# Editing a minibinder against an Immunity protein 35 domain

How does a small helical protein grip a surface where oily side chains lie among acidic groups and exposed loop backbone? Covering the oily parts is favorable, but any polar group covered along with them loses its water and needs a new partner. That is the problem posed by this site on an Immunity protein 35 domain-containing protein from Flavobacteriales.

The target sequence is: MLTDQEMLAIAERYLKSRAEHFGGSDIEVVILTDLTIKKPYGNIYDYQSKEYILTGDFNKSLVGNAPFLVEKKTGRVVGFGTADFLESYVEDYENGKMTPSLDLYWYPDEDRFDYK

The 94-residue starting binder is: MVREISKLVADLENMIEAGASMEQIKDQIKEIIPKVKAYLPVAEEQDKNSVRTQIEKLEDLVNQESEEGFAEDAEVLALRMIRFFLVQFIKEAQ

A model of the two together, with the target as the first chain:
Amino acid sequence: MLTDQEMLAIAERYLKSRAEHFGGSDIEVVILTDLTIKKPYGNIYDYQSKEYILTGDFNKSLVGNAPFLVEKKTGRVVGFGTADFLESYVEDYENGKMTPSLDLYWYPDEDRFDYK
Amino acid sequence: MVREISKLVADLENMIEAGASMEQIKDQIKEIIPKVKAYLPVAEEQDKNSVRTQIEKLEDLVNQESEEGFAEDAEVLALRMIRFFLVQFIKEAQ
Repeated sequence: MLTDQEMLAIAERYLKSRAEHFGGSDIEVVILTDLTIKKPYGNIYDYQSKEYILTGDFNKSLVGNAPFLVEKKTGRVVGFGTADFLESYVEDYENGKMTPSLDLYWYPDEDRFDYK
Repeated sequence: MVREISKLVADLENMIEAGASMEQIKDQIKEIIPKVKAYLPVAEEQDKNSVRTQIEKLEDLVNQESEEGFAEDAEVLALRMIRFFLVQFIKEAQ
């Protein structure tokens, strides 16, 4: 079982890998650690542009970013979406009903995005 | 309050993606403006400037005459507001 610190380290690696794979690597981001939602199965992280957090300039806020889960047992990352409330994605995850997408999961040991 | 604004902004984003007209988009924005204005006094101090910026941009879009760039600008604003109000909702749930 991973510690909170180990899961946070994976979350930071995920965001770096996501930027490298899907773009936006020139925008520095920060995890909003005071908003982390802790579950028995892992931690749900949210993040934002560092510049927005430091300056309050809404025009520097990210577009299309979504919260994500780091699983406590494996460190696998599960990407949530932005099309609905966070609680809907959490419910789908807990019920095993996540909609497949090509980047739904990230496997930290392989640095690999996958749908399963 | 946050949940109501979130729904109105999500509906705005969805109608833009579906190809809604400039006038349909403006009508939805006109529903959103008074709700965001009502939120401003209860927002945390650190968030107030962001809320003021949202109001300004919403009003600019309502007053825009040209269709050039309108839908793209409205969509970017909607996406940023969705994220902003999701954060506000998380803060309230804690």

All structures and binding outcomes here are computed, not measured. Each round makes one edit to the parent sequence, meaning the best design so far, and is judged against that parent.

## L86->R

Binder L86, on helix 4, rests against target P67. In brief, what does L86->R do to predicted binding?

It improves it. The arginine keeps the contact with target P67 and adds a salt bridge to target D46 and a hydrogen bond to the backbone of target N65. Farther along, binder F89 meets target E87, and binder Q94 reaches target D34 and L35. Arginine probably suits this mixed patch because its hydrocarbon stem can stand in for leucine while its charged tip serves the polar groups. R86 enters the parent sequence.

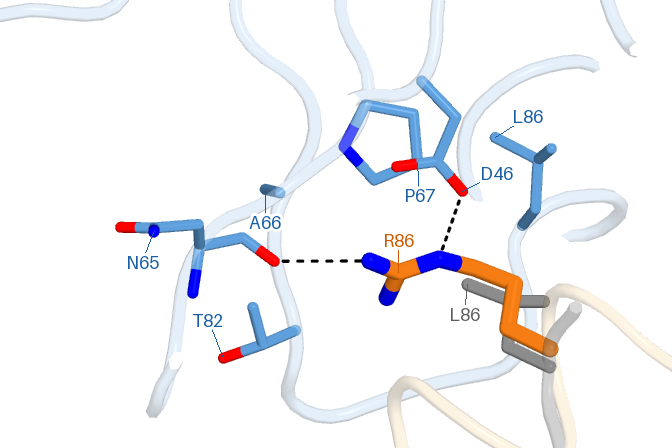
L86->R near target D46, N65 and P67, with the old side chain gray, the new one orange and target residues blue. Throughout, dashed lines are the polar contacts of just the one model drawn; the text counts only contacts that most of the models share.

## L77->V

Binder L77, also on helix 4, only grazes target F58. Is L77->V predicted to strengthen or weaken binding?

It is predicted to weaken it greatly. The variant has no reliable placement on the target, so its contacts cannot be read. So light a touch hardly explains the loss, but valine is shorter and less comfortable in a helix, and it may disturb the binder's own packing. The parent keeps L77.

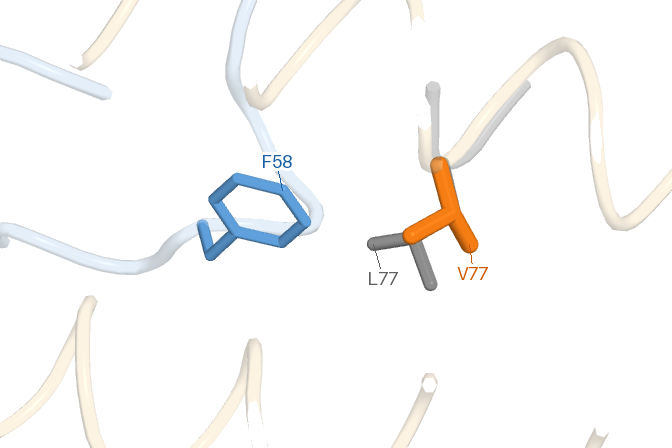
L77->V beside target F58.

## R80->E

Binder R80, on helix 4, lies against target F58, N59 and V63 and hydrogen-bonds to the backbone of target N59 and S61. Is the R80->E variant expected to bind more tightly than the parent sequence?

No, predicted binding is far weaker, and no trustworthy bound arrangement emerges. Backbone carbonyls need hydrogen-bond donors. Glutamate offers a shorter reach, a negative charge and no donor, which likely leaves this target loop unsatisfied. R80 stays.

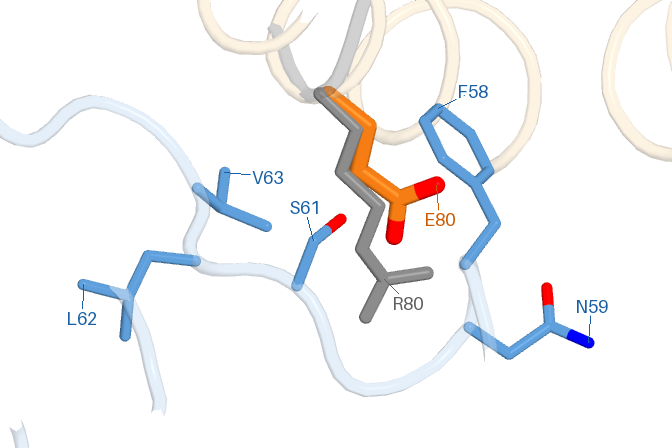
R80->E laid onto the parent's pose, near target F58, N59, S61 and V63.

## A10->I

Binder A10, on helix 1, makes no consistent contact with the target. Is A10->I deleterious to modelled binding?

No, it is predicted to be highly advantageous. Isoleucine settles against target D84 and F85. Binder K7 now also meets target F85, binder N14 hydrogen-bonds to the backbone of target A83, and binder L79 touches target G64, although binder F84, F89 and Q94 lose packing contacts. The larger side chain appears to fill a gap between helix 1 and the target loop. I10 is carried forward alongside R86.

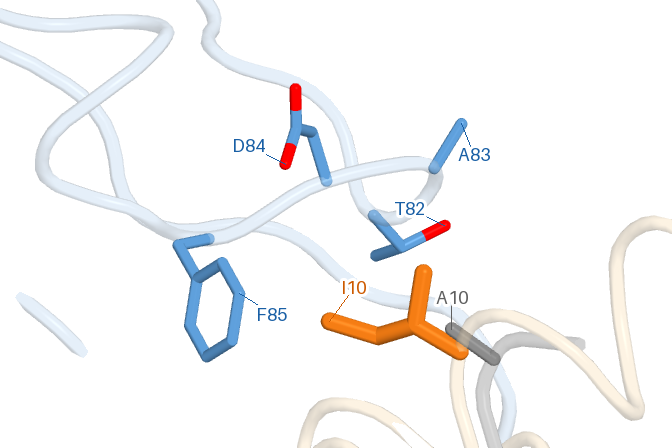
A10->I facing target T82, A83, D84 and F85.

## Q54->L

Binder Q54, on helix 3, leans on the ring of target F58. What does Q54->L mean for predicted binding?

It impairs it severely. Leucine still touches target F58, and binder F84 returns to that ring, but binder S50 and L77 lose contact with it. A branched side chain may shift how the ring sits among its neighbors, so a greasier residue need not fit an aromatic partner better. The parent retains Q54.

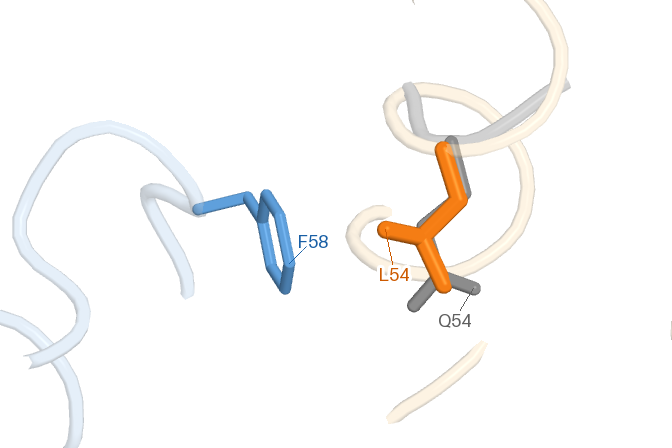
Q54->L next to target F58.

## I90->F

Binder I90, on helix 4, sits against target L35. Is I90->F predicted to strengthen or weaken binding?

It is predicted to weaken it. Phenylalanine reaches target I37 as well as L35, and binder I10 and N14 gain packing against target A83. These added contacts do not explain the decline, though the rigid ring may be awkward to accommodate. I90 remains.

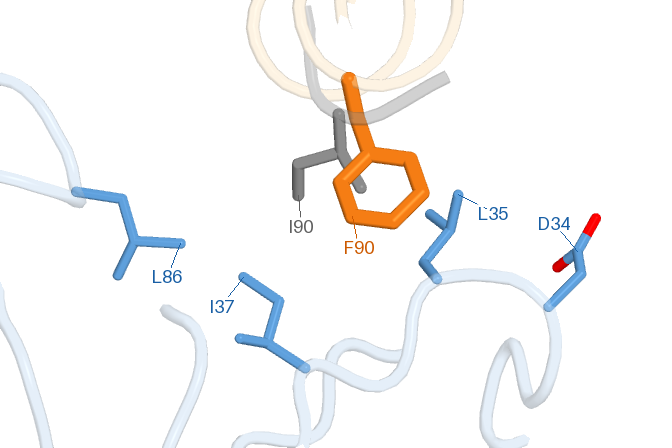
I90->F with target D34, L35, I37 and L86.

## K7->I

In the parent sequence, binder K7 on helix 1 lies along target F85. Does the K7->I variant bind more tightly in the prediction?

No, its modelled binding is weaker. Isoleucine still contacts target F85, but binder N14 loses its hydrogen bond to target A83, and binder R80 its packing against target S61. Lysine's flexible stem may cover the ring in a way that lets the rest of the binder sit better. The edit is dropped.

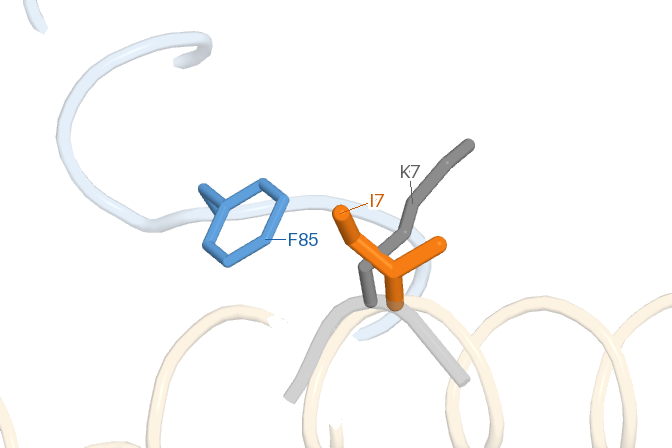
K7->I alongside target F85.

## I10->V

Binder I10 nestles against target D84 and F85, and valine is the same kind of side chain with one carbon fewer. Is I10->V deleterious to predicted binding?

Yes, strongly so. Valine reaches target D84 but not F85. Binder K7 also loses target F85, and the bond from binder N14 to target A83 disappears. Taken with the alanine that first stood here, this suggests that the position needs enough length to reach the ring, and that neighboring contacts depend on it. The parent keeps I10.

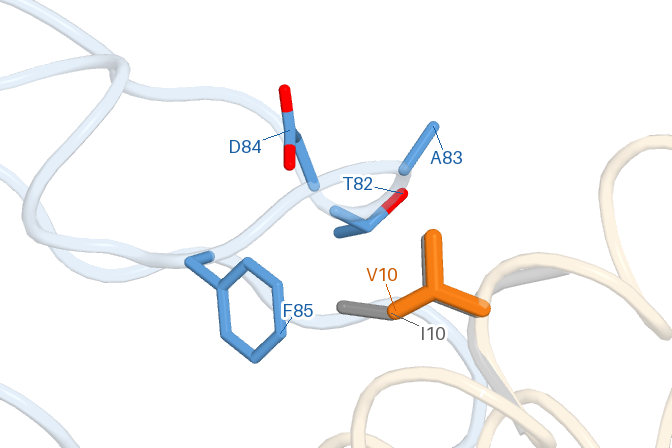
I10->V by the target loop from T82 to F85.

## R83->K

Binder R83, on helix 4, forms a salt bridge with target D46, hydrogen-bonds to the backbone of target Y47 and N65, and touches target L62 and N65. How does R83->K affect predicted binding?

It has essentially no effect. Lysine preserves the salt bridge and the bond to target Y47 and lies against target Q48 and N65, while giving up the N65 backbone bond and the L62 contact. The two long, positive side chains seem to strike a similar balance of benefits and costs. The parent is unchanged.

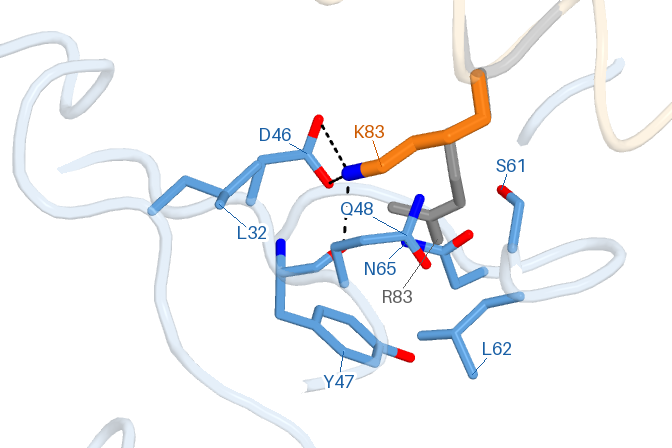
R83->K among target D46, Y47, Q48, L62 and N65.

## D60->E

Binder D60, on helix 3, has no lasting contact with the target. Is D60->E predicted to strengthen or weaken binding?

Neither, as predicted binding stays about the same. Glutamate finds no steady partner either, and keeping the same charge away from the interface presumably changes little. The edit is not adopted.

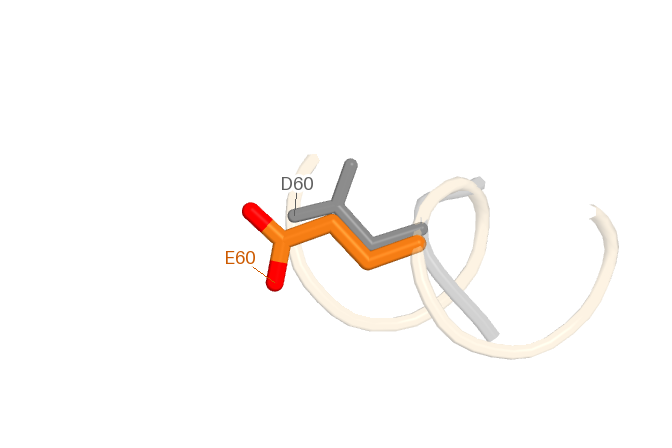
D60->E, with no target residue close enough to be drawn.

## R83->A

Binder R83 still pairs with target D46 and contacts target Y47, L62 and N65. Alanine cuts that side chain back to a methyl group. Is the R83->A variant expected to bind more tightly than the parent sequence?

Yes, it is predicted to bind much more tightly. The alanine merely brushes target N65. Elsewhere, binder S50 gains packing against target Y52, binder F84 regains target F58 as binder L77 leaves it, and binder R80 trades packing against target S61 for a hydrogen bond to it.

Since arginine and lysine fare alike, a long, positive side chain here may cost more than its salt bridge repays. It could crowd the interface or repel binder R86, which also pairs with target D46. Binder A83 joins I10 and R86 in the parent sequence.

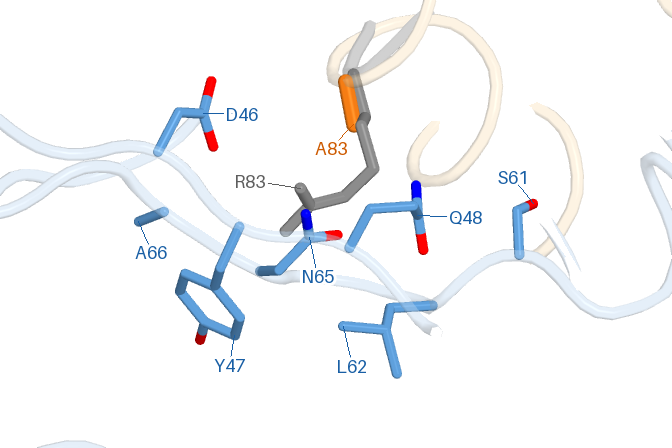
R83->A near target D46, Y47, S61, L62 and N65.

## K57->R

Binder K57, on helix 3, donates a hydrogen bond to target N59. Is K57->R deleterious to computed binding?

No, it is predicted to be neutral. Arginine makes the same bond, while binder M81 picks up target F58 and binder R80 loses a hydrogen bond to target S61. These small shifts may cancel or simply matter little. K57 stays.

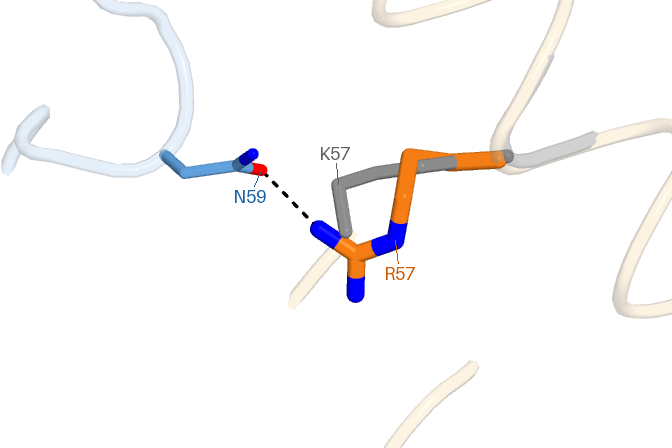
K57->R beside target N59.

## S6->G

Binder S6, on helix 1, touches target F85. What does S6->G do to predicted binding?

It makes no real difference. Glycine only skims the ring, and binder M81 gains contact with target F58. The serine contact probably contributes little while binder R3, K7 and I10 surround target F85. The parent retains S6.

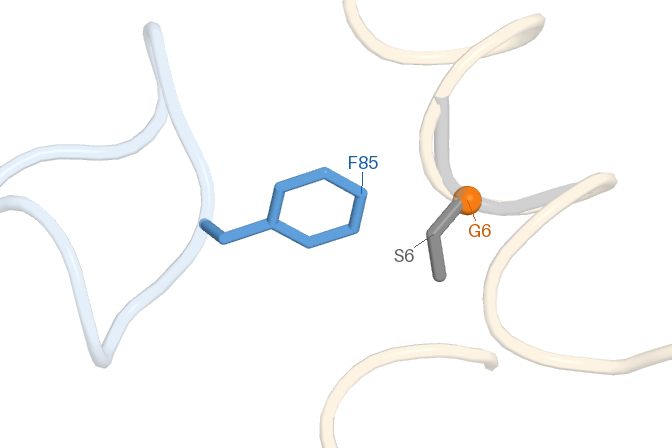
S6->G next to target F85.

## R3->F

Binder R3, on helix 1, rests on target F85 and forms a salt bridge with target E87. Is R3->F predicted to strengthen or weaken binding?

Neither, for the prediction is about level with the parent's. Phenylalanine keeps the ring contact and loses the salt bridge. That bridge may be worth little, or aromatic packing may make up for it. R3 remains.

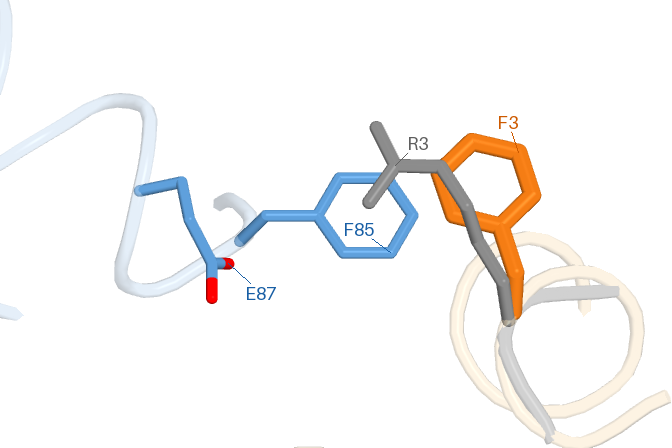
R3->F with target F85 and E87.

## R80->K

Binder R80 now contacts target F58, N59 and V63 and hydrogen-bonds to the backbone of target N59 and S61, with a further bond to S61. Does the R80->K variant bind more tightly in the prediction?

No, modelled binding is essentially unchanged. Lysine bonds to the backbone of target F58, N59 and S61 and lies against target F58 and V63, while binder L77 replaces binder F84 at the F58 ring. Set beside the glutamate result, this suggests that the loop needs a long, positive donor and accepts either kind. The parent keeps R80.

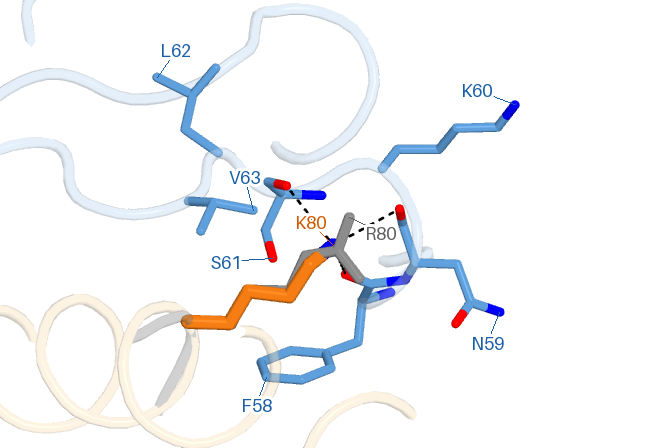
R80->K along the target stretch from F58 to V63.

## K57->T

Binder K57 reaches target N59 with a hydrogen bond, and threonine is considerably shorter. Is K57->T deleterious to predicted binding?

No, it comes out neutral. Threonine makes no stable target contact, binder M81 meets target F58, and binder R80 loses a hydrogen bond to target S61. With lysine, arginine and threonine faring alike, the bond to target N59 looks dispensable. The edit is not carried forward.

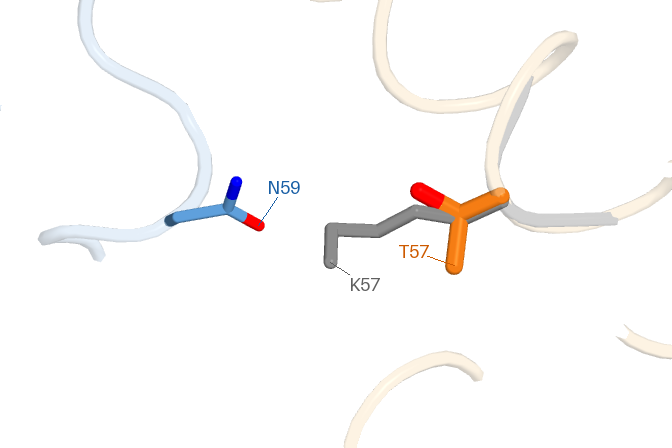
K57->T near target N59.

## What this target wants from a binder

The best design of the series carries A10->I/R83->A/L86->R. It ranks far above the start in predicted binding, and its interface is modelled with confidence.

Its sequence is: MVREISKLVIDLENMIEAGASMEQIKDQIKEIIPKVKAYLPVAEEQDKNSVRTQIEKLEDLVNQESEEGFAEDAEVLALRMIAFFRVQFIKEAQ

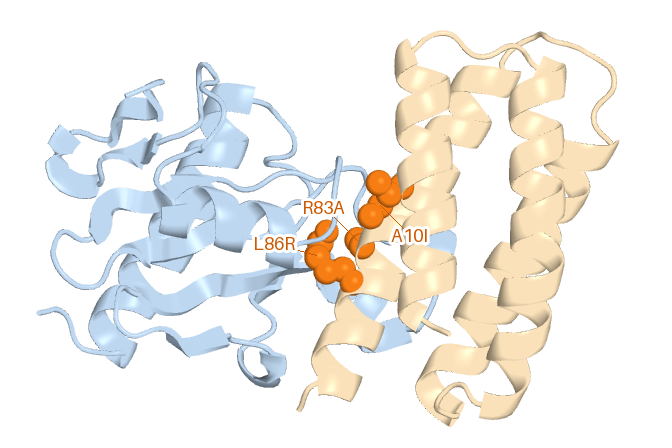
The whole final complex, with the target pale blue, the binder pale orange and the side chains of A10->I/R83->A/L86->R as orange spheres.

The predictions favor a binder that fits closely around target F85 and F58. At F85, they favor isoleucine at binder position 10 over the shorter alanine or valine, and lysine over isoleucine at position 7. Around target F58, they favor keeping binder Q54 and L77, avoiding leucine at the first and valine at the second. Against target L35, binder I90 is preferred to a bulkier phenylalanine.

Positive charge is favored in particular places. Binder position 80 does well with arginine or lysine donating to the target backbone and poorly with glutamate, while arginine at binder position 86 serves target D46, N65 and P67. With that arginine present, the predictions favor a small alanine at binder position 83 over another long cation, even at the price of a salt bridge. Binder positions 3, 6, 57 and 60 tolerate the edits tried. Throughout, predicted binding seems to depend more on how well a side chain fits among its neighbors than on how much of the target it touches.